A minibinder against an archaeal AIG2-like protein

The surface covered by this binder combines helices and loops, with lysines and arginines lying beside a patch of nonpolar side chains. It belongs to a gamma-glutamylcyclotransferase AIG2-like domain-containing protein from Archaeoglobales. All structures and binding effects here are computed estimates that await experimental confirmation.

Target sequence: MLLFAYGTLMDIEKAGKILKKRVKTARKAFLPNYRITFNVPSPYGTGNPNIEFGGEGVWGVVYEVDERTLELLDNVSPRYRRIEVEVIVNCERVKAWTYVGRVVEDVKPDRSCIERILRGARTHGLPEEYIRSIEEMLKR

Starting binder: MPRPKRLVYIKLPDDSEIYIFRNKKGLVEGVLITEDGDEIKLLEGYSEEEYKDPRALARIAFKRIKELKEKGEVKGVKVFYEE

Computed backbone of the complex, before any changes:
């Protein structure tokens, strides 16, 4: 099964304990026509990562995982729901599962989530232009 | 599905985590995810009626962790800060 990670799950060592020993492969992936947002409400009054249709695209990672891993993630992410999307991996369209917010609010982006996304994006070698666009969110 | 999937979540002092949930067969299942990412089974096979008491489920999970620690099958897991 394929999981598209665009948020803190890209930072496996720190954010993804469930993923830490369960990922078979990790490949850079692009989700066209979406944009990254930070509007899933957190307990701290800030916004956790999300994706919404209408933008220039979202870079992330496609993890190859078993069904058990997705079952666990479904149970640990109460503010997110699982949907299927098509991503581009090596110029091929691939169906993958991803997580999107159940409820969204106009809140300030959570800075630690942005930092974890940057750490994961650098670890997986996502495009520098994309990384720079995320870095600009910390300056706001 | 009409019922929540997650029944119990407990973060332990060593950052390991207990999850108890209804699995896709409709049965209650409990796991420990260690700080290193290992999955350890704590309980399974309970019916939907049995999961209506999350405190009873949590007690079963803690008892199982204690048994595993006594056997040496689990390391570094702390149930309480001083234990």
């Amino acid at each position: 099964m394929l999981l598209f990670a665009y948020g803190t799950l890209m930072d496996i060592e720190k954010a993804g304990k469930i993923l830490k020993k369960r990922v078979k492969t990790a490949r850079k992936a692009f989700l066209p026509n979406y944009r990254i947002t930070f509007n899933v409400p957190s307990p701290y009054g800030t916004g956790n990562p999300n994706i919404e249709f209408g933008g220039e695209g979202v870079w992330g990672v496609v993890y190859e995982v078993d069904e058990r891993t997705l079952e666990l993630l479904d149970n640990v992410s109460p503010r997110y729901r699982r949907i299927e999307v098509e991503v581009i991996v090596n110029c091929e369209r691939v169906k993958a599962w991803t997580y999107v917010g159940r409820v969204v609010e106009d809140v300030k982006p959570d800075r630690s989530c942005i930092e974890r996304i940057l750490r994961g994006a650098r670890t997986h070698g996502l495009p520098e232009e994309y990384i720079r666009s995320i870095e600009e969110m910390l300056k706001r | 599905m009409p019922r929540p999937k997650r029944l119990v979540y407990i973060k332990l002092p060593d950052d390991s985590e207990i999850y108890i949930f209804r699995n896709k067969k409709g049965l209650v299942e409990g796991v420990l995810i260690t700080e290193d990412g290992d999955e350890i089974k704590l309980l399974e096979g309970y019916s939907e009626e049995e999961y209506k008491d999350p405190r009873a489920l949590a007690r079963i999970a803690f008892k199982r962790i204690k048994e595993l620690k006594e056997k040496g099958e689990v390391k570094g897991v702390k149930v309480f800060y001083e234990e």

The binder meets the target mainly with its strands. Its R6, Y19 and F21 rest against target P78, V76, L72 and N75, and its I33 against target K17 and I18. Binder E29, D38 and E39 form salt bridges with target K21, R22 and R68. Each step makes substitutions in the parent, the best binder so far, and is compared with it.

Given D15G and E35A in the first step, the model expects unaltered binding. Both binder positions only graze target K17 before and after, and position 35 also brushes K20. Neither carboxylate forms a salt bridge, which may explain why both can go. The parent stays.

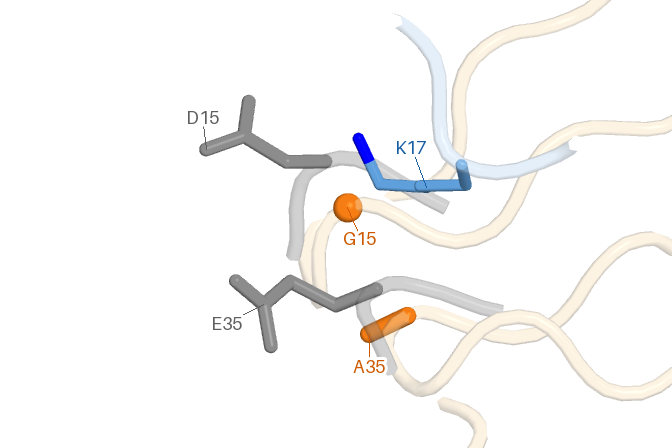
D15G and E35A near target K17, with old side chains gray, new ones orange and target residues blue. These views use one predicted model apiece and draw its polar contacts as dashes; the text counts only contacts that most of the models share.

In terms of predicted binding, E29Q with E35A leaves the binder on par with the parent, which is retained. Neutral Q29 gives up the salt bridge to target R68 but also ends a close approach of like charges with target E71, so the effects may cancel. Binder K24 loses its bridge to target E67, while the A35 backbone gains a hydrogen bond to target K20, and binder F21 and E39 add packing.

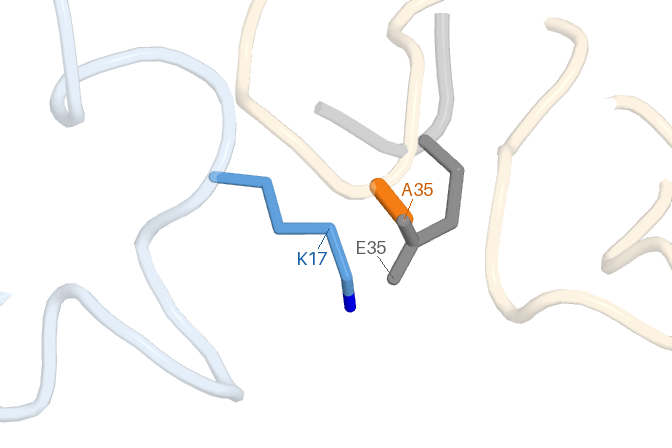
E35A beside target K17.

The K5I, Y46F and G76N substitutions spare the computed affinity. Binder position 5 skims target N75 as either lysine or isoleucine, and the other positions make no lasting contact. None is kept.

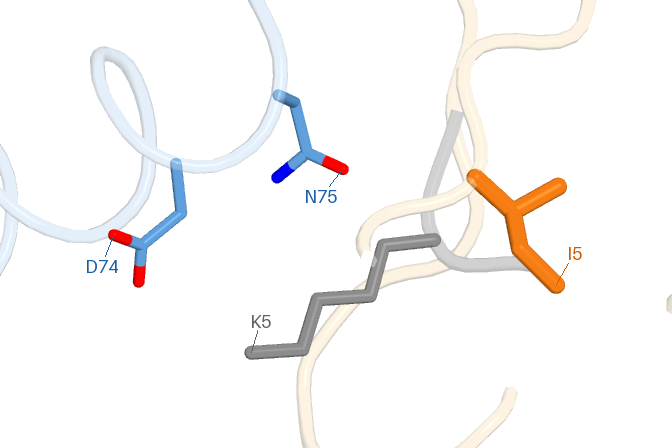
K5I with target D74 and N75.

Consider next E29D, E35D and G37E, which greatly hurt predicted binding and are discarded. The variant has no reliable placement on the target. Aspartate may be too short to bridge from position 29 to target R68, although the earlier E29Q variant manages without that bridge. Glutamate may also crowd the spot where binder G37 passes target K17, K20 and K21.

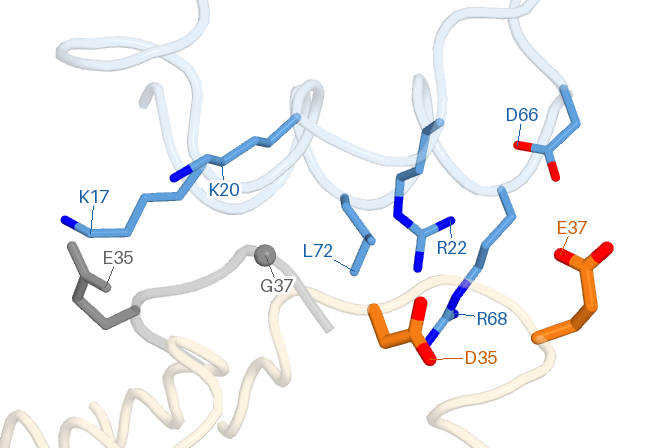
E35D and G37E overlaid on the parent's pose, with target K17, K20, R22 and R68 among the residues drawn.

Introduced together, K5I, P13K and Y19F improve the modelled affinity, and the variant becomes the parent. Neither I5 nor K13 holds a target contact. F19 rests on target V76 as tyrosine does, but without a hydroxyl, which plausibly suits a nonpolar partner. Binder L7 now packs against target V76 and P78, and binder V31 replaces F21 against target L72, while the K24 bridge to target E67 disappears. Better nonpolar packing is a likely explanation, though no single substitution can be credited.

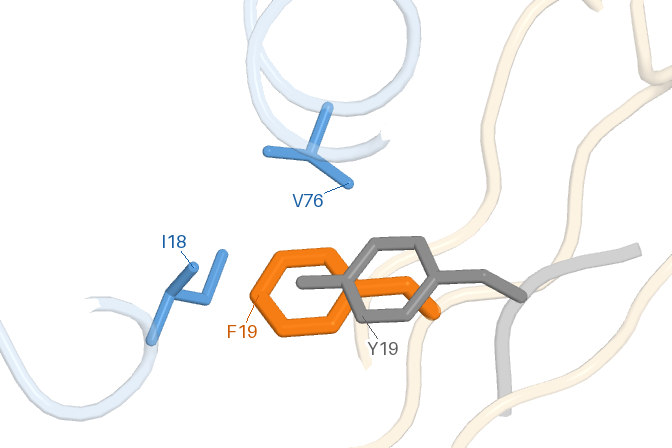
Y19F with target I18 and V76.

With I10V and E70K, the model expects no change in binding. Both sit away from the target, in a binder strand and helix respectively. Binder R6 gains a hydrogen bond to the backbone of target P78 without evident benefit, and the parent stands.

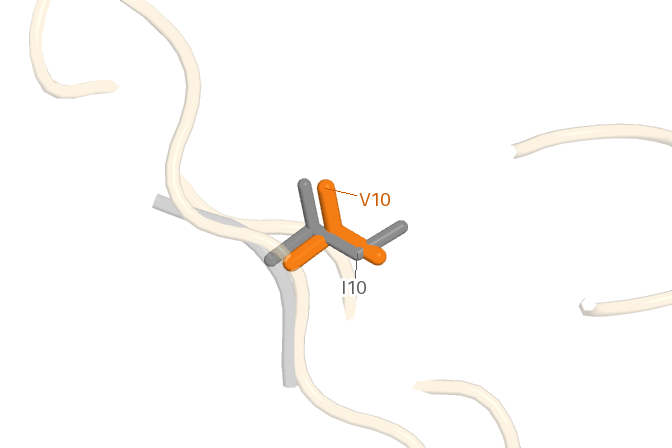
I10V, with no target residue close enough to be drawn.

As a predicted binder, the variant with R6L, E35Y and D36N is far inferior to the parent and is dropped. No dependable complex emerges. In the parent, R6 lies against target P78, while E35 and D36 form a loop skirting target K20. Losing the long arginine, adding a bulky ring or removing acidic groups near the target's lysines could each contribute.

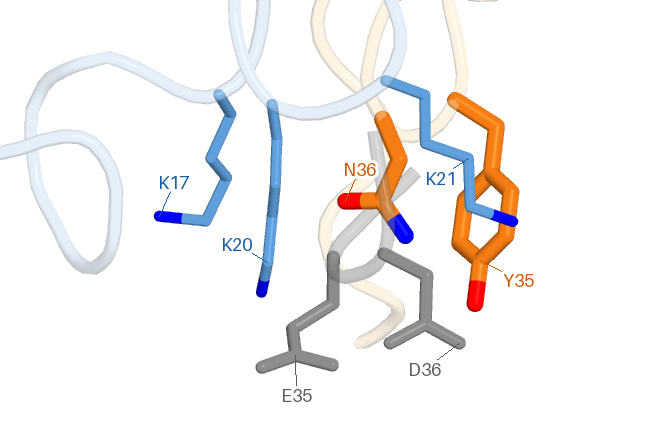
D36N and E35Y overlaid on the parent's pose, near target K17, K20 and K21.

The F21L and E29D substitutions severely compromise the computed affinity, leaving the binding mode uncertain, and are rejected. Leucine offers less surface than the ring that covers target N75, and aspartate has less reach toward target R68. E29D now appears in two heavy losses, which casts suspicion on it without isolating it.

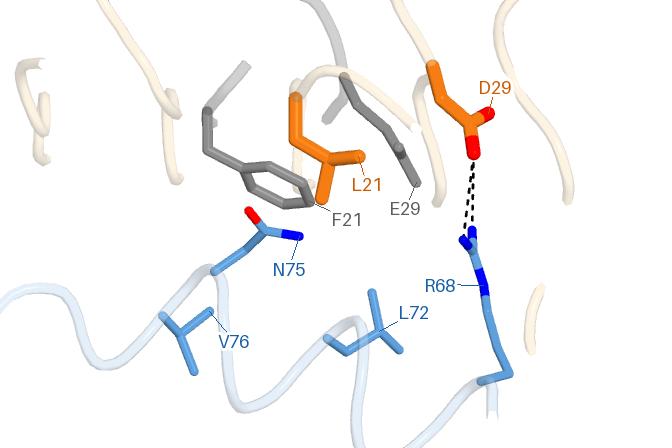
F21L and E29D with target R68, L72, N75 and V76.

The next step brings I10V, L32K, I65V and K78I, which help predicted binding and are carried forward. Of these, only binder position 78 reaches the target. Lysine there merely brushes target Y44, whereas isoleucine packs against target P43, a natural pairing of nonpolar groups. The backbone of binder D15 also gains a hydrogen bond to target K17. These contacts could explain the gain, though the other substitutions may act through the fold.

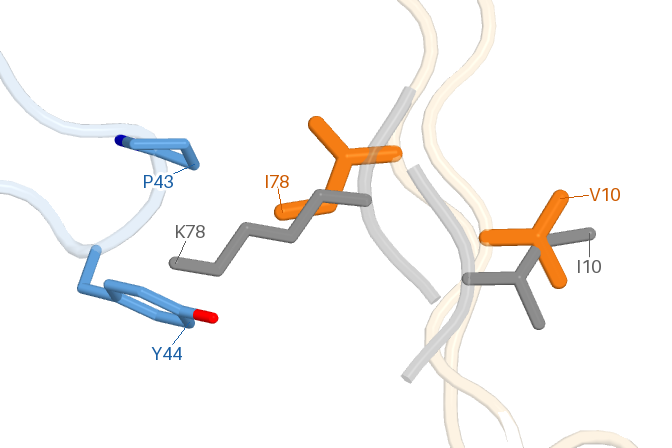
K78I and I10V, with target P43 and Y44.

Placed in this parent, L7F, D15L, K24M and D36T give a much lower modelled affinity and are not kept. Locally little seems amiss: F7 still meets target V76 and P78, L15 retains the backbone bond to target K17, T36 still grazes target K20 and K21, and M24 gains packing on target E71. However, binder V31 loses target L72 and binder F80 loses target R79. The larger ring at position 7 may shift the sheet.

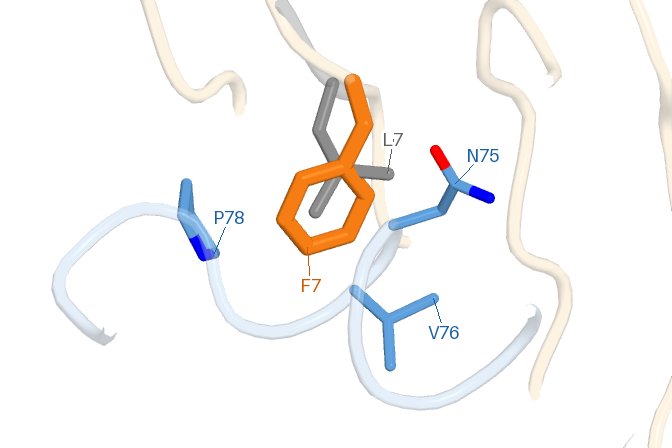
L7F with target N75, V76 and P78.

Given K11A, E17N and G76Q, the model expects improved binding, and this variant becomes the parent. Binder Q76 forms a hydrogen bond with target Y44, where glycine has no side chain to offer. The shorter asparagine tried earlier makes no steady contact, so reach may matter. Binder A11 stays clear of the target, and N17 lightly touches target K17. The gain comes despite the loss of binder E35's backbone bond to target K20 and binder D38's packing on target K21.

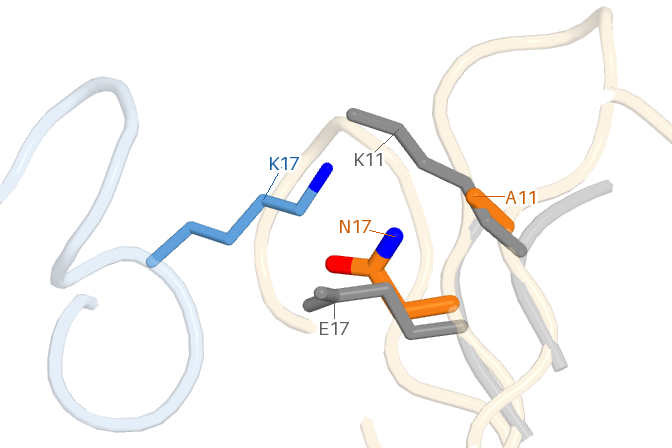
E17N and K11A, with target K17.

For predicted binding, E44P, S47T and D53E make the binder about equal to the parent, which remains in place. All lie in binder loops that do not engage the target with either the old or the new side chains.

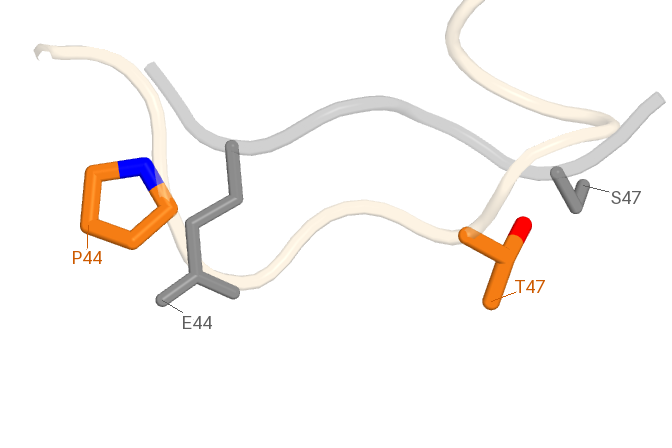
E44P and S47T, with no target residue in drawing range.

The Y9D and E73K substitutions sharply reduce the computed affinity and are abandoned. No convincing pose is found, yet neither position holds a target contact in the parent, so contacts do not explain the loss. Aspartate is a poor strand former, and putting it in place of binder Y9 may disturb the sheet.

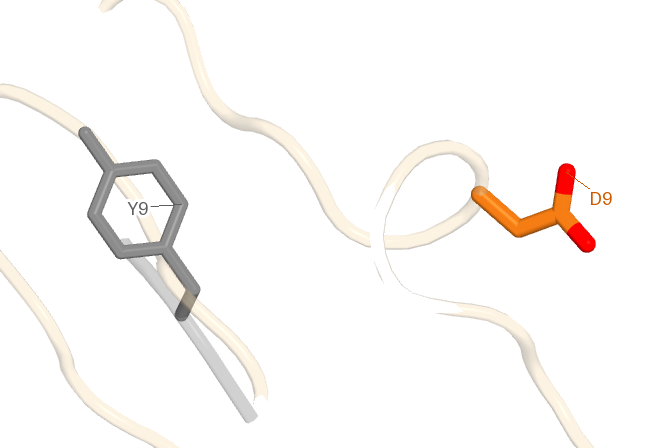
Y9D overlaid on the parent's pose, with no target residue near enough to be drawn.

Take now Y51L and E70K, which help predicted binding and pass into the parent. Both lie in binder helices away from the target, and the contacts offer no explanation. E70K makes no difference earlier alongside I10V, which hints at a role for Y51L, perhaps in the binder's own packing.

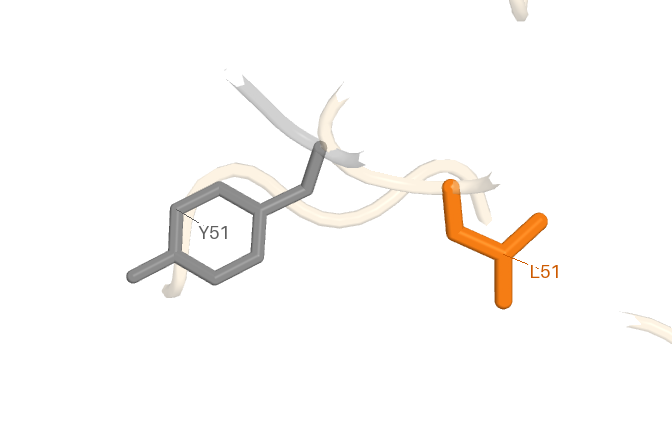
Y51L, with no target residue close enough to appear.

Introduced into the binder, F19M, F21I and I78R give a greatly weakened modelled affinity and are rejected. M19 and I21 still touch target V76 and N75, but R78 loses the packing on target P43. Binder L7, V31 and F80 also lose their hold on target P78, L72 and P43, respectively. The rings and the isoleucine probably help seat the whole sheet.

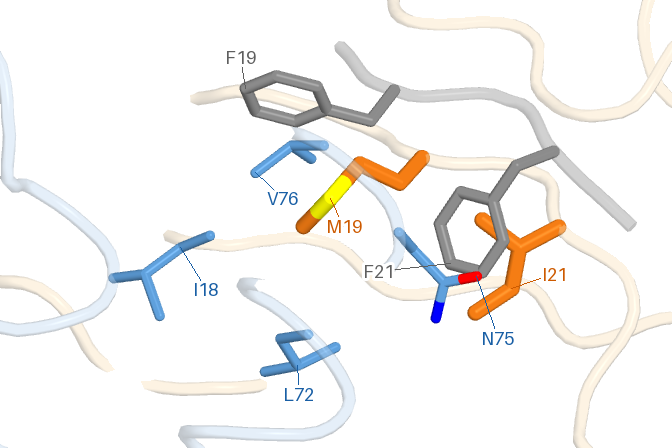
F21I and F19M with target I18, L72, N75 and V76.

With S16E, F19L, E39G and F80A, the model expects far poorer binding and finds no reliable arrangement, so the parent is retained. Binder S16 only skims target K17, but the others are well connected. Glycine cannot reproduce E39's salt bridges to target R22 and R68, alanine removes the ring lying on target P43, P78 and R79, and leucine shrinks the side chain facing target V76. Their shares in the loss cannot be separated.

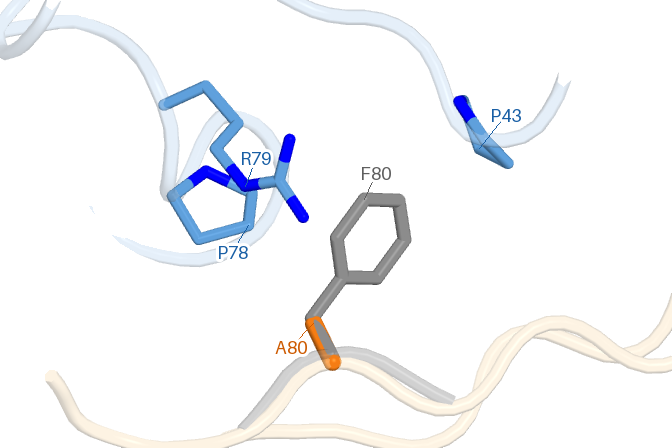
F80A overlaid on the parent's pose, with target P43, P78 and R79.

In predicted binding, R6V, D15S, E39D and E83A leave the binder far below the parent, without a trustworthy pose, and are set aside. Valine may not reach target P78 as arginine does, and aspartate may fall short of target R22 and R68. Binder D15 bonds to target K17 through its backbone and E83 only grazes target R79 and V103, making these less likely causes.

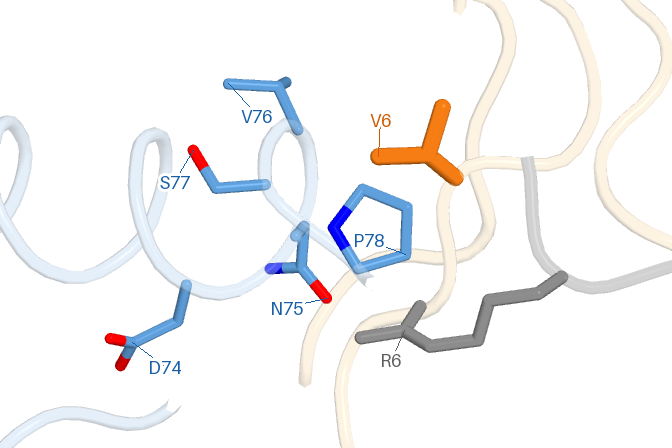
R6V overlaid on the parent's pose, beside target residues D74 through P78.

The best design overall is the parent formed by Y51L and E70K. It also carries K5I, I10V, K11A, P13K, E17N, Y19F, L32K, I65V, G76Q and K78I. Its interface is modelled with confidence, and its predicted binding is far better than that of the starting binder.

Final binder: MPRPIRLVYVALKDDSNIFIFRNKKGLVEGVKITEDGDEIKLLEGYSEEELKDPRALARIAFKRVKELKKKGEVKQVIVFYEE

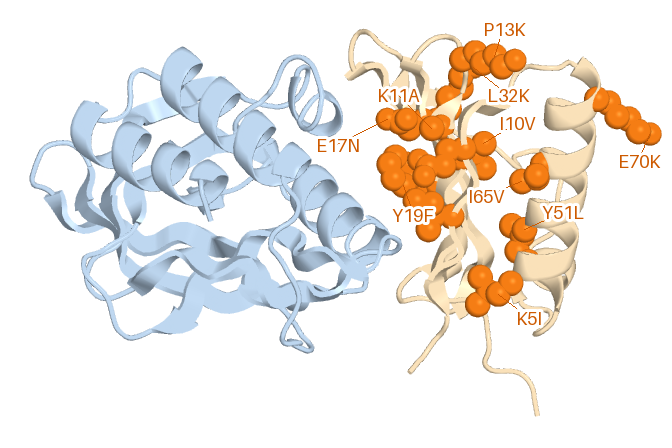
The final complex, with the target pale blue, the binder pale orange and side chains that differ from the start as orange spheres.

On this target, the predictions favor a sheet with a largely nonpolar face. Binder L7, F19, F21 and V31 cover target L72, N75, V76 and P78, with the long R6 also against P78 and binder I33 against target K17 and I18. At the target's loops, they favor nonpolar I78 and aromatic F80 on target P43, and a polar side chain long enough to reach target Y44, as binder Q76 does. The target's basic residues are met by acids: binder D38 for K21, binder E39 for R22 and R68, and binder E29 for R68, although glutamine appears tolerated at 29.

The predictions disfavor variants that shorten binder residues 6, 29 or 39, remove the rings at 19, 21 or 80, enlarge L7, or put a charge at 9 or 78. Because these substitutions are all tested in combination, each is a caution and not an established rule.